Target, a DUF5615 domain-containing protein from Bacteria: MKLLFDENLSPKLVAALADVFPDSAHVDRAGLGSANDGTVWEYAREHGFTLVSKDSDFHEKSFLHGYPPKVIWIKRGNCTNKQIEMILRNKAEHIQAMINDPDAAFLILL
Starting nanobody, numbered sequentially along the chain: QVQLVESGGGSVQAGGSLRLSCAASGRTFDIHFTAWFRQAPGKERENVAVIAMFGGFTYYAESVKGRFTISRDNAKNTVYLQMNSLKPEDTAVYYCAASNSPTFKLKSTDQYDYWGQGTQVTVSS

Predicted structure:
């Protein structure tokens, strides 16, 4: 499974999590650093990414346009890049289960 | 665990308003989503609205969008459904439901671990 990290997350997460989430990307590296949420959404859908964001706007798109892409919503306030890395690493099995569930739309990480 | 109690149901003429309350007790800290469902006689239970208890997410069925508003008061462990411009087709038993899962599943009653007993809403023409 591969993750697409939104602009509000560090691009260093790609390398830091490559052992668990190989082939992941960040919107800046994909040429989407200034792209609106709709463009990021479609890119994730077309390229088979699971979208990771702190932003609530992607959940609304899940209801309007369906899935994929599935969304991981990081709802933790005061997160360092290391804390985000650890959350994603520790929840990798839950993330895989959510991706494999045809009825699941998004997963919230607190 | 968690107990849910609905209140605020009753009879109202078409065009009127009602506010339903869903009071939660027990281990309410673990609730991630609260929803309203309704079931008319002879029909399947359908989702009406959903709210994330930590904020930033609401959902409404198309049939109620613009007329119903879901809200929460976390200090009172209560979720509300404000129902305006009521129509006879809104007549149903309304159920409050809650989920302690961090994963949200579209259109699934299996999402919800806890259910109230329901409150009747009757809208007369």
């Amino acid at each position: 499974m591969k993750l697409l990290f939104d602009e509000n997350l560090s691009p260093k997460l790609v390398a830091a999590l490559a052992d668990v989430f190989p082939d992941s990307a960040h919107v800046d590296r994909a040429g989407l650093g200034s792209a609106n949420d709709g463009t990021v959404w479609e890119y994730a859908r077309e390229h088979g990414f699971t979208l990771v964001s702190k932003d609530s706007d992607f959940h609304e798109k899940s209801f309007l346009h369906g899935y994929p892409p599935k969304v991981i919503w990081i709802k933790r306030g005061n997160c360092t890049n290391k804390q985000i890395e650890m959350i994603l690493r520790n929840k990798a099995e839950h993330i895989q289960a959510m991706i494999n569930d045809p009825d699941a739309a998004f997963l919230i990480l607190l | 665990q968690v107990q849910l109690v609905e209140s605020g149901g009753g009879s109202v003429q078409a065009g009127g308003s009602l506010r339903l309350s869903c009071a939660a007790s027990g281990r309410t800290f673990d609730i991630h989503f609260t929803a309203w469902f309704r079931q008319a006689p002879g029909k399947e239970r359908e989702n009406v609205a959903v709210i994330a208890m930590f904020g930033g997410f609401t959902y409404y069925a198309e049939s109620v969008k613009g007329r119903f508003t879901i809200s929460r008061d976390n200090a009172k462990n209560t979720v509300y459904l404000q129902m305006n411009s009521l129509k006879p087709e809104d007549t149903a038993v309304y159920y409050c439901a809650a989920s302690n899962s961090p994963t949200f599943k579209l259109k699934s009653t299996d999402q919800y671990d806890y259910w109230g007993q329901g409150t009747q809403v009757t809208v007369s023409s």

The structures and the effects of each change were computed, the latter from scores of the modelled interface; nothing here was measured by experiment.

### Phenylalanines 54 and 104

The first variant combined two swaps, phenylalanine 54 to leucine and phenylalanine 104 to isoleucine. Phe54, in CDR2, lay against the target's Trp73, Lys75 and Ile108. Phe104, in CDR3, touched Phe63 and Phe106 and shared backbone hydrogen bonds with Ala105 and Phe106. The variant came out behind the parent sequence in the prediction, so the parent was kept. The model gave no reliable placement for either new side chain. Both swaps removed an aromatic ring from an apolar, partly aromatic surface, which may have cost contact; their separate shares are unknown.

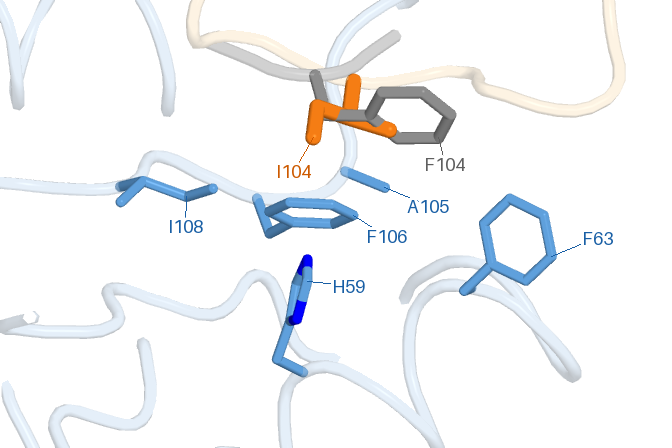
Close-up of phenylalanine 104 to isoleucine, with the old side chain in gray, the new one in orange and the target's residues, including Phe63, Ala105 and Phe106, in blue. Only one of the repeated predictions is pictured each time, with dashes for its possible hydrogen bonds; the description keeps to bonds found in a majority of the models.

### Positions 104, 105 and 106

Three neighbouring CDR3 swaps came next: phenylalanine 104 to valine, lysine 105 to arginine and leucine 106 to isoleucine. In the parent sequence, Phe104 had the contacts just described, Lys105 formed a salt bridge with the target's Asp101 and lay against Asp103 and Ala104, and Leu106 touched Phe63. A loss was predicted, and the parent stood. No dependable pose was available. Arginine keeps the positive charge and isoleucine stays apolar, so the smaller side chain at 104 is a plausible contributor, though the swaps were not separated.

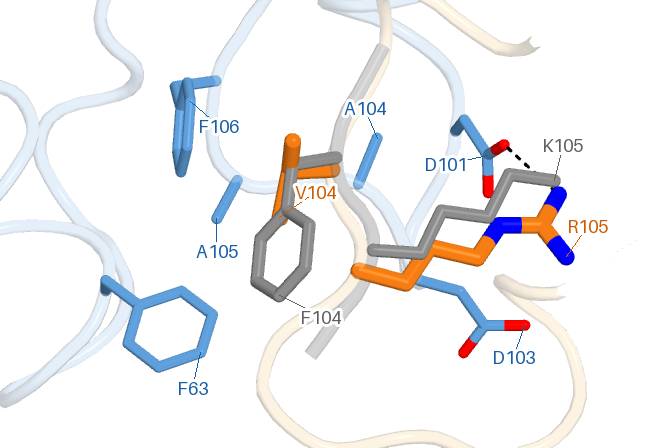
Close-up of phenylalanine 104 to valine and lysine 105 to arginine, near the target's Phe63, Asp101, Asp103 and Phe106.

### Phenylalanine 57 to isoleucine

This variant carried one swap, in CDR2. Phe57 sat among the target's His59, Phe63, Trp73 and Phe106, a largely aromatic setting. With isoleucine there, the variant scored below the parent sequence, which was retained. The new contacts could not be modelled with confidence. Isoleucine is apolar but has no ring, so lost aromatic contact is a likely reason.

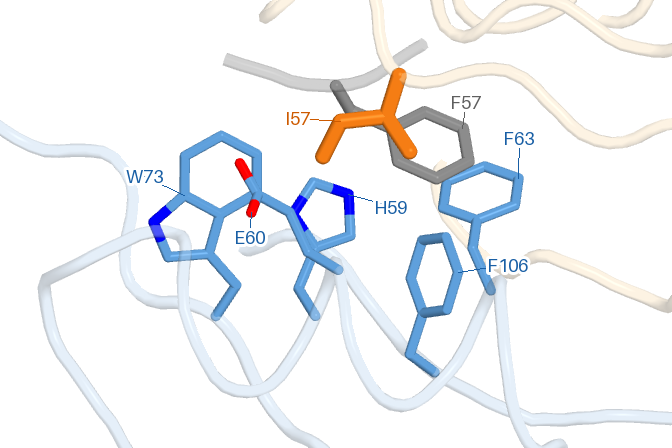
Close-up of phenylalanine 57 to isoleucine, with the target's His59, Phe63, Trp73 and Phe106.

### Phenylalanine 104 to serine

Here position 104 was changed alone. Phe104 still touched the target's Phe63 and Phe106, with its backbone bonded to Ala105 and Phe106. The swap was predicted to be deleterious, and the parent sequence was unchanged. The modelled pose was too uncertain to list new contacts. Serine is small and polar, and probably could not replace the apolar contact of the ring.

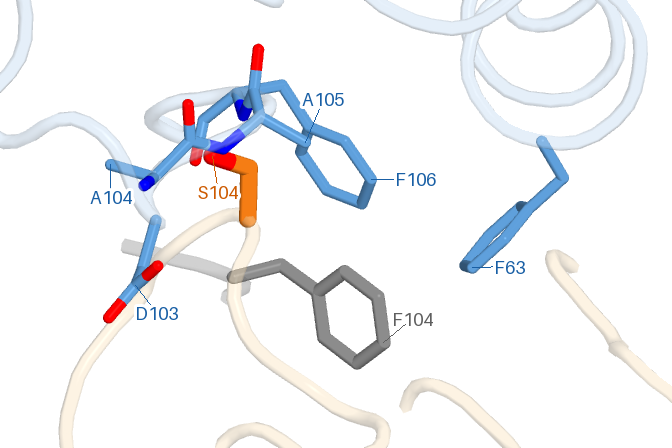
Close-up of phenylalanine 104 to serine, the variant laid onto the parent's pose, with the target's Phe63, Ala105 and Phe106.

### Phenylalanines 54 and 57

Two CDR2 swaps were made together: phenylalanine 54 to histidine and phenylalanine 57 to arginine. Phe54 touched the target's Trp73, Lys75 and Ile108; Phe57 touched His59, Phe63, Trp73 and Phe106. Computed binding went down, and the pair was not carried forward. Neither new residue had a trustworthy position. Both are more polar than phenylalanine, and arginine's charge in particular seems poorly suited to the aromatic surroundings of position 57, but the pair cannot be divided.

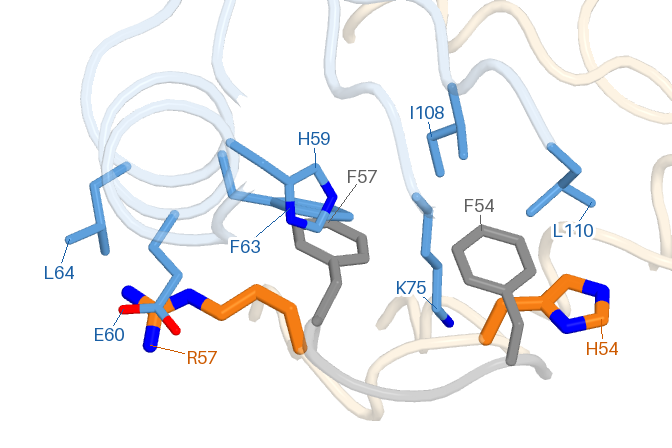
Close-up of phenylalanine 57 to arginine and phenylalanine 54 to histidine, with the target's His59, Phe63, Lys75 and Ile108 among the residues drawn.

### Proline 102 to lysine

Pro102, in CDR3, lay against the target's Leu107 and made a backbone-to-backbone hydrogen bond with Ile108. Lysine replaced it in this variant, which fell behind the parent sequence in the prediction; proline stayed. The model did not settle on a clear arrangement. The likely difficulty is a charged side chain facing apolar residues.

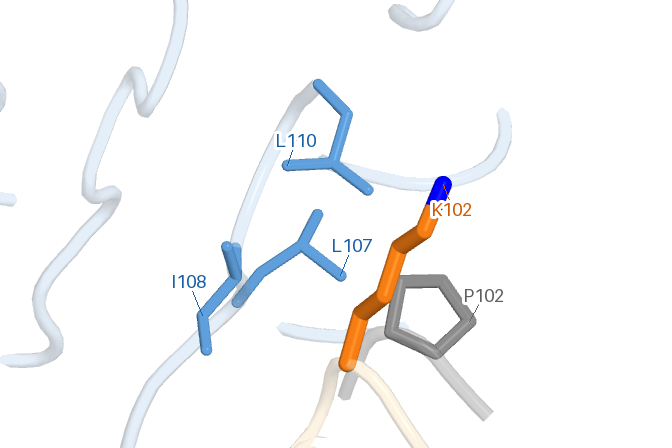
Close-up of proline 102 to lysine, with the target's Leu107, Ile108 and Leu110.

### Phenylalanines 33 and 54

Phenylalanine 33 to proline was paired with phenylalanine 54 to lysine. Phe33, in CDR1, touched the target's Phe106 and Ile108, while Phe54 met Trp73, Lys75 and Ile108. The predicted loss was large, and neither swap was kept. The variant's contacts could not be resolved. Lysine 54 would bring a positive charge close to the target's own Lys75, a plausible source of repulsion, but proline 33 may have contributed as well.

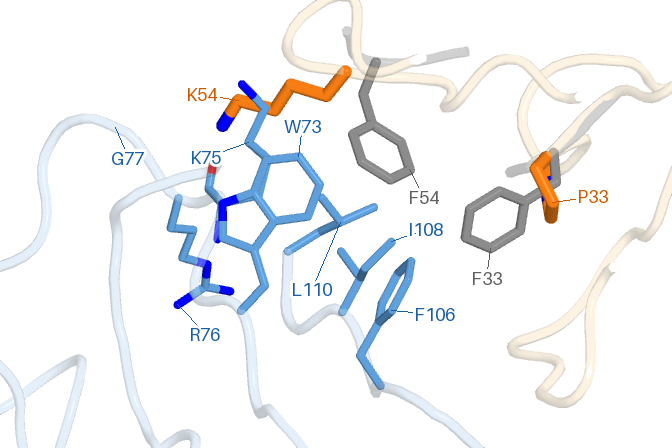
Close-up of phenylalanine 54 to lysine and phenylalanine 33 to proline, the variant laid onto the parent's pose, with the target's Trp73, Lys75, Phe106 and Ile108.

### Phenylalanine 57 to methionine

Position 57 was again changed alone, with Phe57 still touching the target's His59, Phe63, Trp73 and Phe106. Methionine was predicted to be deleterious, leaving the parent sequence in place. Its contacts remained unclear in the model. Methionine is long and apolar but not aromatic, so, as with isoleucine, the missing ring is the simplest explanation.

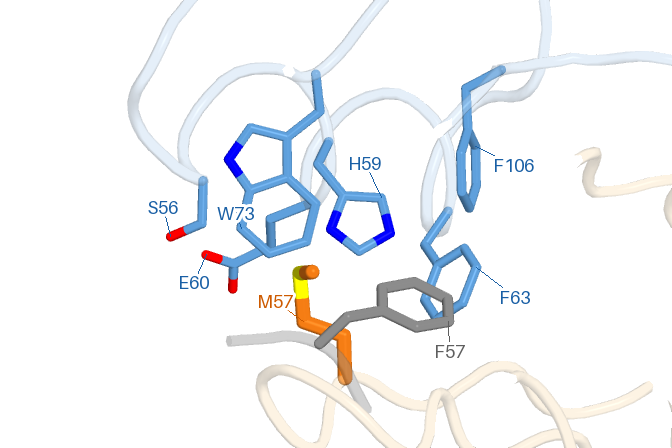
Close-up of phenylalanine 57 to methionine, with the target's His59, Phe63, Trp73 and Phe106.

### Positions 33, 57 and 106

This variant joined phenylalanine 33 to tyrosine, phenylalanine 57 to histidine and leucine 106 to isoleucine. The old residues touched, in turn, Phe106 and Ile108; His59, Phe63, Trp73 and Phe106; and Phe63, all on the target. The trio scored below the parent sequence and was dropped. No firm pose emerged. Histidine keeps a ring, but a smaller and more polar one, which may suit position 57 less well; the other two swaps could also have mattered.

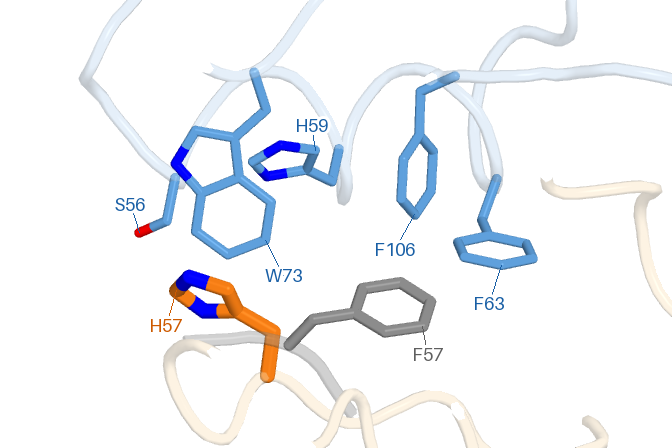
Close-up of phenylalanine 57 to histidine, the variant laid onto the parent's pose, with the target's His59, Phe63, Trp73 and Phe106.

### Proline 102 to leucine

Pro102, still touching the target's Leu107 and bonded through its backbone to Ile108, was swapped for leucine. This variant came out ahead in the prediction and became the new parent sequence. Leu102 kept the backbone bond and lay against Ile108 and Leu110. Elsewhere, Phe54 gained contact with Leu110 and Leu106 with Ser62, while Phe33 lost Phe106. An apolar side chain that fits among apolar neighbours probably accounts for the gain.

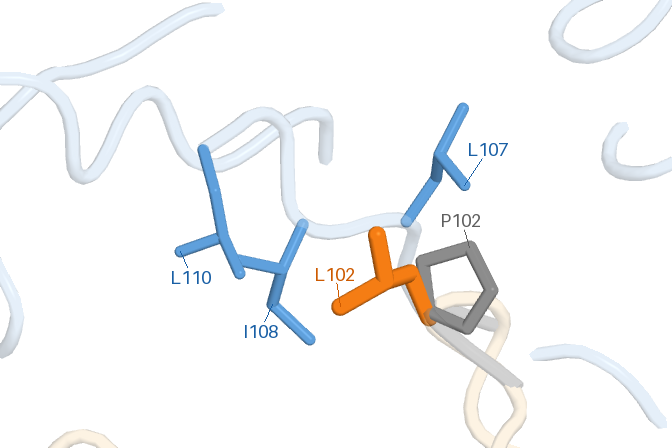
Close-up of proline 102 to leucine, with the target's Leu107, Ile108 and Leu110.

### Threonine 103 to isoleucine

In the new parent sequence, Thr103 of CDR3 touched the target's Met98 and Ala104. Changing it to isoleucine was predicted to be neutral, and the parent was kept. Ile103 held on to Met98 but exchanged Ala104 for Leu107. One contact traded for another is consistent with so little change.

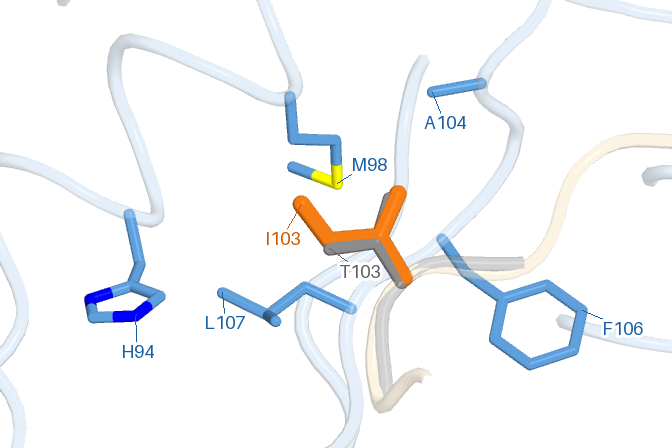
Close-up of threonine 103 to isoleucine, with the target's Met98, Ala104 and Leu107.

### Positions 54 and 103

The same threonine 103 to isoleucine swap was now joined by phenylalanine 54 to glutamate. Phe54 touched the target's Trp73, Lys75, Ile108 and Leu110; Thr103 touched Met98 and Ala104. Computed binding went up, and both swaps were carried forward. Glu54 made a backbone hydrogen bond to Lys75, and Ile103 again met Met98 and Leu107. Phe33 regained Phe106, while Leu106 lost Ser62 and Ala105. Since isoleucine 103 alone had been neutral, the gain appears to depend on glutamate 54, whose negative charge suits nearby Lys75, either by itself or in combination.

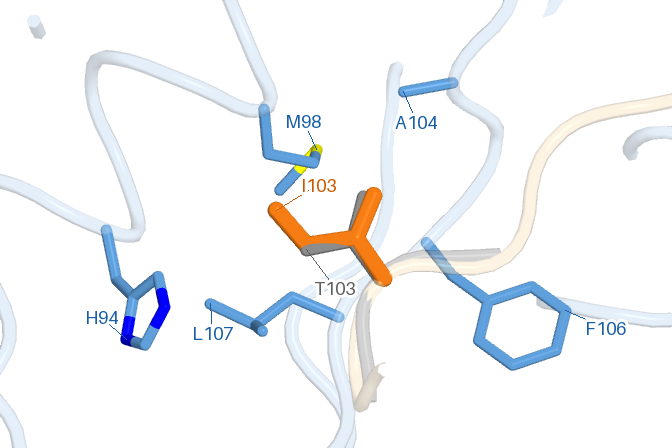
Close-up of threonine 103 to isoleucine, with the target's Met98, Ala104 and Leu107.

### Glycine 56 to arginine

Gly56, in CDR2, made a backbone hydrogen bond to the target's His59. With arginine in its place, the variant scored far below the parent sequence, and glycine was retained. The model offered no settled contacts. Glycine has no side chain, so a likely problem is finding room for a long, charged one.

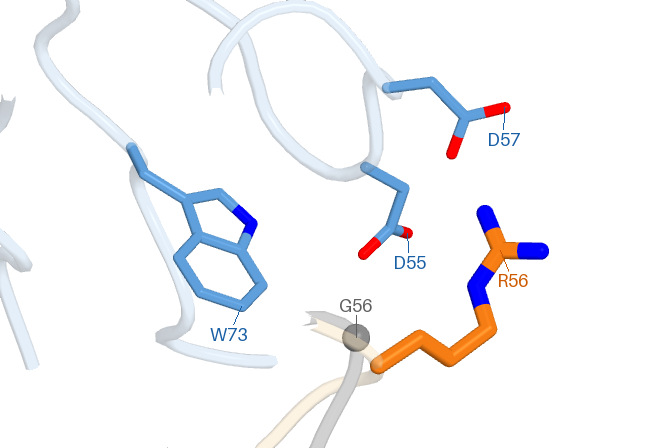
Close-up of glycine 56 to arginine, the variant laid onto the parent's pose, with the target's Asp55, Asp57 and Trp73.

### Positions 57 and 102

Phenylalanine 57 to histidine was combined with leucine 102 to isoleucine. In this parent sequence Phe57 touched the target's Trp73 and Phe106, and Leu102 touched Ile108 and Leu110 while keeping its backbone bond to Ile108. A large loss was predicted, so both old residues stayed. The new side chains had no reliable placement. Histidine's greater polarity is one possible cause, but the effect of isoleucine 102 was not isolated.

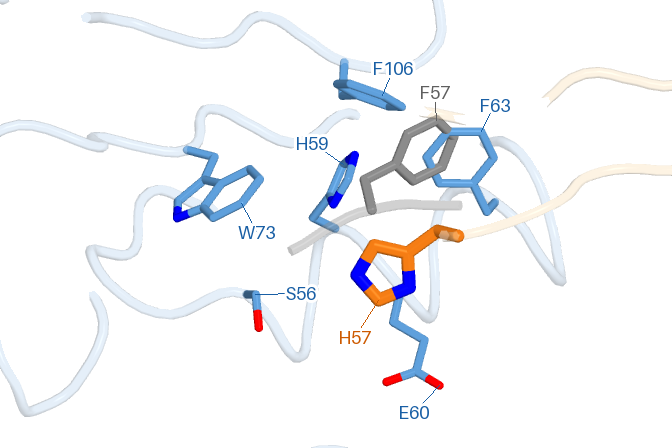
Close-up of phenylalanine 57 to histidine, with the target's His59, Phe63, Trp73 and Phe106.

### Positions 56, 57 and 58

Three adjacent CDR2 swaps followed: glycine 56 to arginine, phenylalanine 57 to tryptophan and threonine 58 to isoleucine. Gly56 had its backbone bond to the target's His59, Phe57 touched Trp73 and Phe106, and Thr58 had no steady contact. The variant ended far behind in the prediction and was set aside. Yet the binder shifted into a pose with many contacts: Arg56 formed salt bridges with Asp37 and Asp57, Trp57 touched Gly66, Val71 and Phe106, and Ile58 made backbone hydrogen bonds with His65 and Gly66. Glu54 also formed a salt bridge with Lys75. These contacts do not explain the loss.

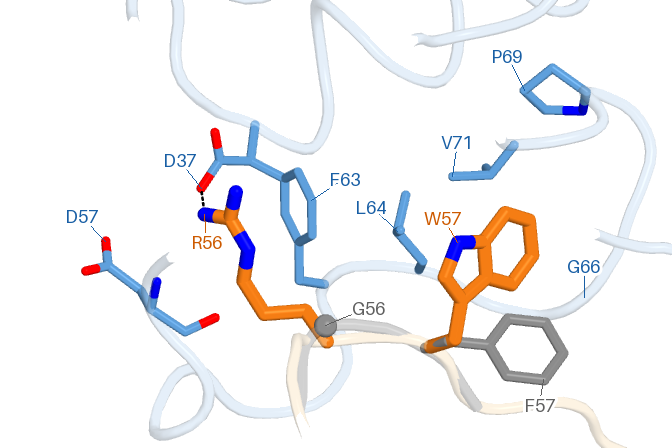
Close-up of phenylalanine 57 to tryptophan and glycine 56 to arginine, the old binder laid onto the new pose, with the target's Asp37, Asp57, Gly66 and Val71.

### Positions 55, 57 and 104

This variant brought together glycine 55 to serine, phenylalanine 57 to tryptophan and phenylalanine 104 to leucine. Gly55 had only slight contact with the target's Trp73 and Lys75, Phe57 touched Trp73 and Phe106, and Phe104 touched Phe106 and held backbone bonds with Ala105 and Phe106. The combination was predicted to be beneficial and became the parent sequence. The binder shifted again. Ser55 met Phe58 and Trp73; Trp57 touched Phe58, Gly66, Ala105 and Phe106, and its side chain hydrogen-bonded to the backbone of Gly66; Leu104 kept all of Phe104's contacts. Tryptophan's large aromatic surface may have helped, though no single swap can be credited.

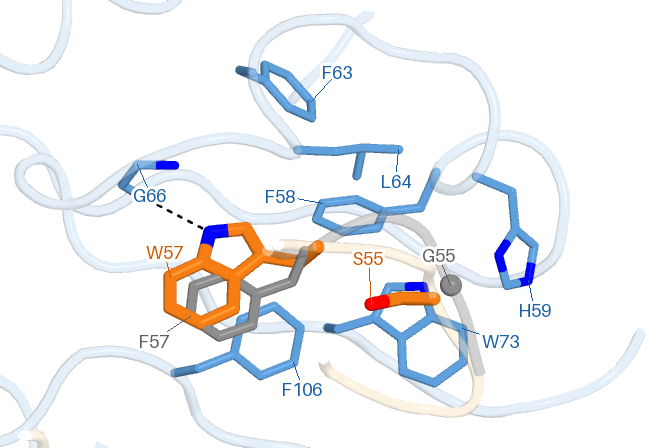
Close-up of phenylalanine 57 to tryptophan and glycine 55 to serine, the old binder laid onto the new pose, with the target's Phe58, Gly66, Trp73 and Phe106.

### The final design

The last variant was the best overall, with a large predicted gain over the starting nanobody. It carries Glu54, Ser55, Trp57, Leu102, Ile103 and Leu104.

Final sequence: QVQLVESGGGSVQAGGSLRLSCAASGRTFDIHFTAWFRQAPGKERENVAVIAMESGWTYYAESVKGRFTISRDNAKNTVYLQMNSLKPEDTAVYYCAASNSLILKLKSTDQYDYWGQGTQVTVSS

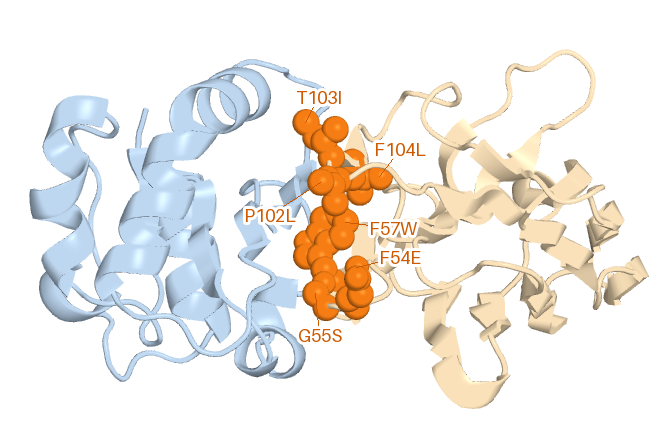
The whole final complex, with the target in pale blue, the binder in pale orange and the side chains that differ from the start as orange spheres.

### What this target wants from a binder

The predictions favor a CDR3 that runs along the target's strand from Ala105 to Ile108, keeping the backbone hydrogen bonds made by positions 102 and 104. Position 102 wants an apolar side chain: leucine gained where lysine lost, while isoleucine was tried only beside another swap. Position 103 tolerates threonine or isoleucine. At 104, serine alone lost; leucine appeared in a winning combination, and isoleucine and valine only in losing ones, so the preference among apolar residues is unsettled. Lys105 is worth keeping for its salt bridge with Asp101.

In CDR2, position 57 favors a large aromatic residue. Isoleucine and methionine each lost alone, and histidine and arginine lost in combinations; tryptophan appeared in one gain and one large loss, so its neighbours matter. Glycine is best left at 56, since arginine there did badly alone and in company, even with salt bridges. Near Lys75, position 54 seems to suit an acidic residue, while lysine is a poor prospect; both readings come from combined swaps. Phe33, which touches Phe106 and Ile108, is also best kept, since both variants that changed it lost, though never by that swap alone.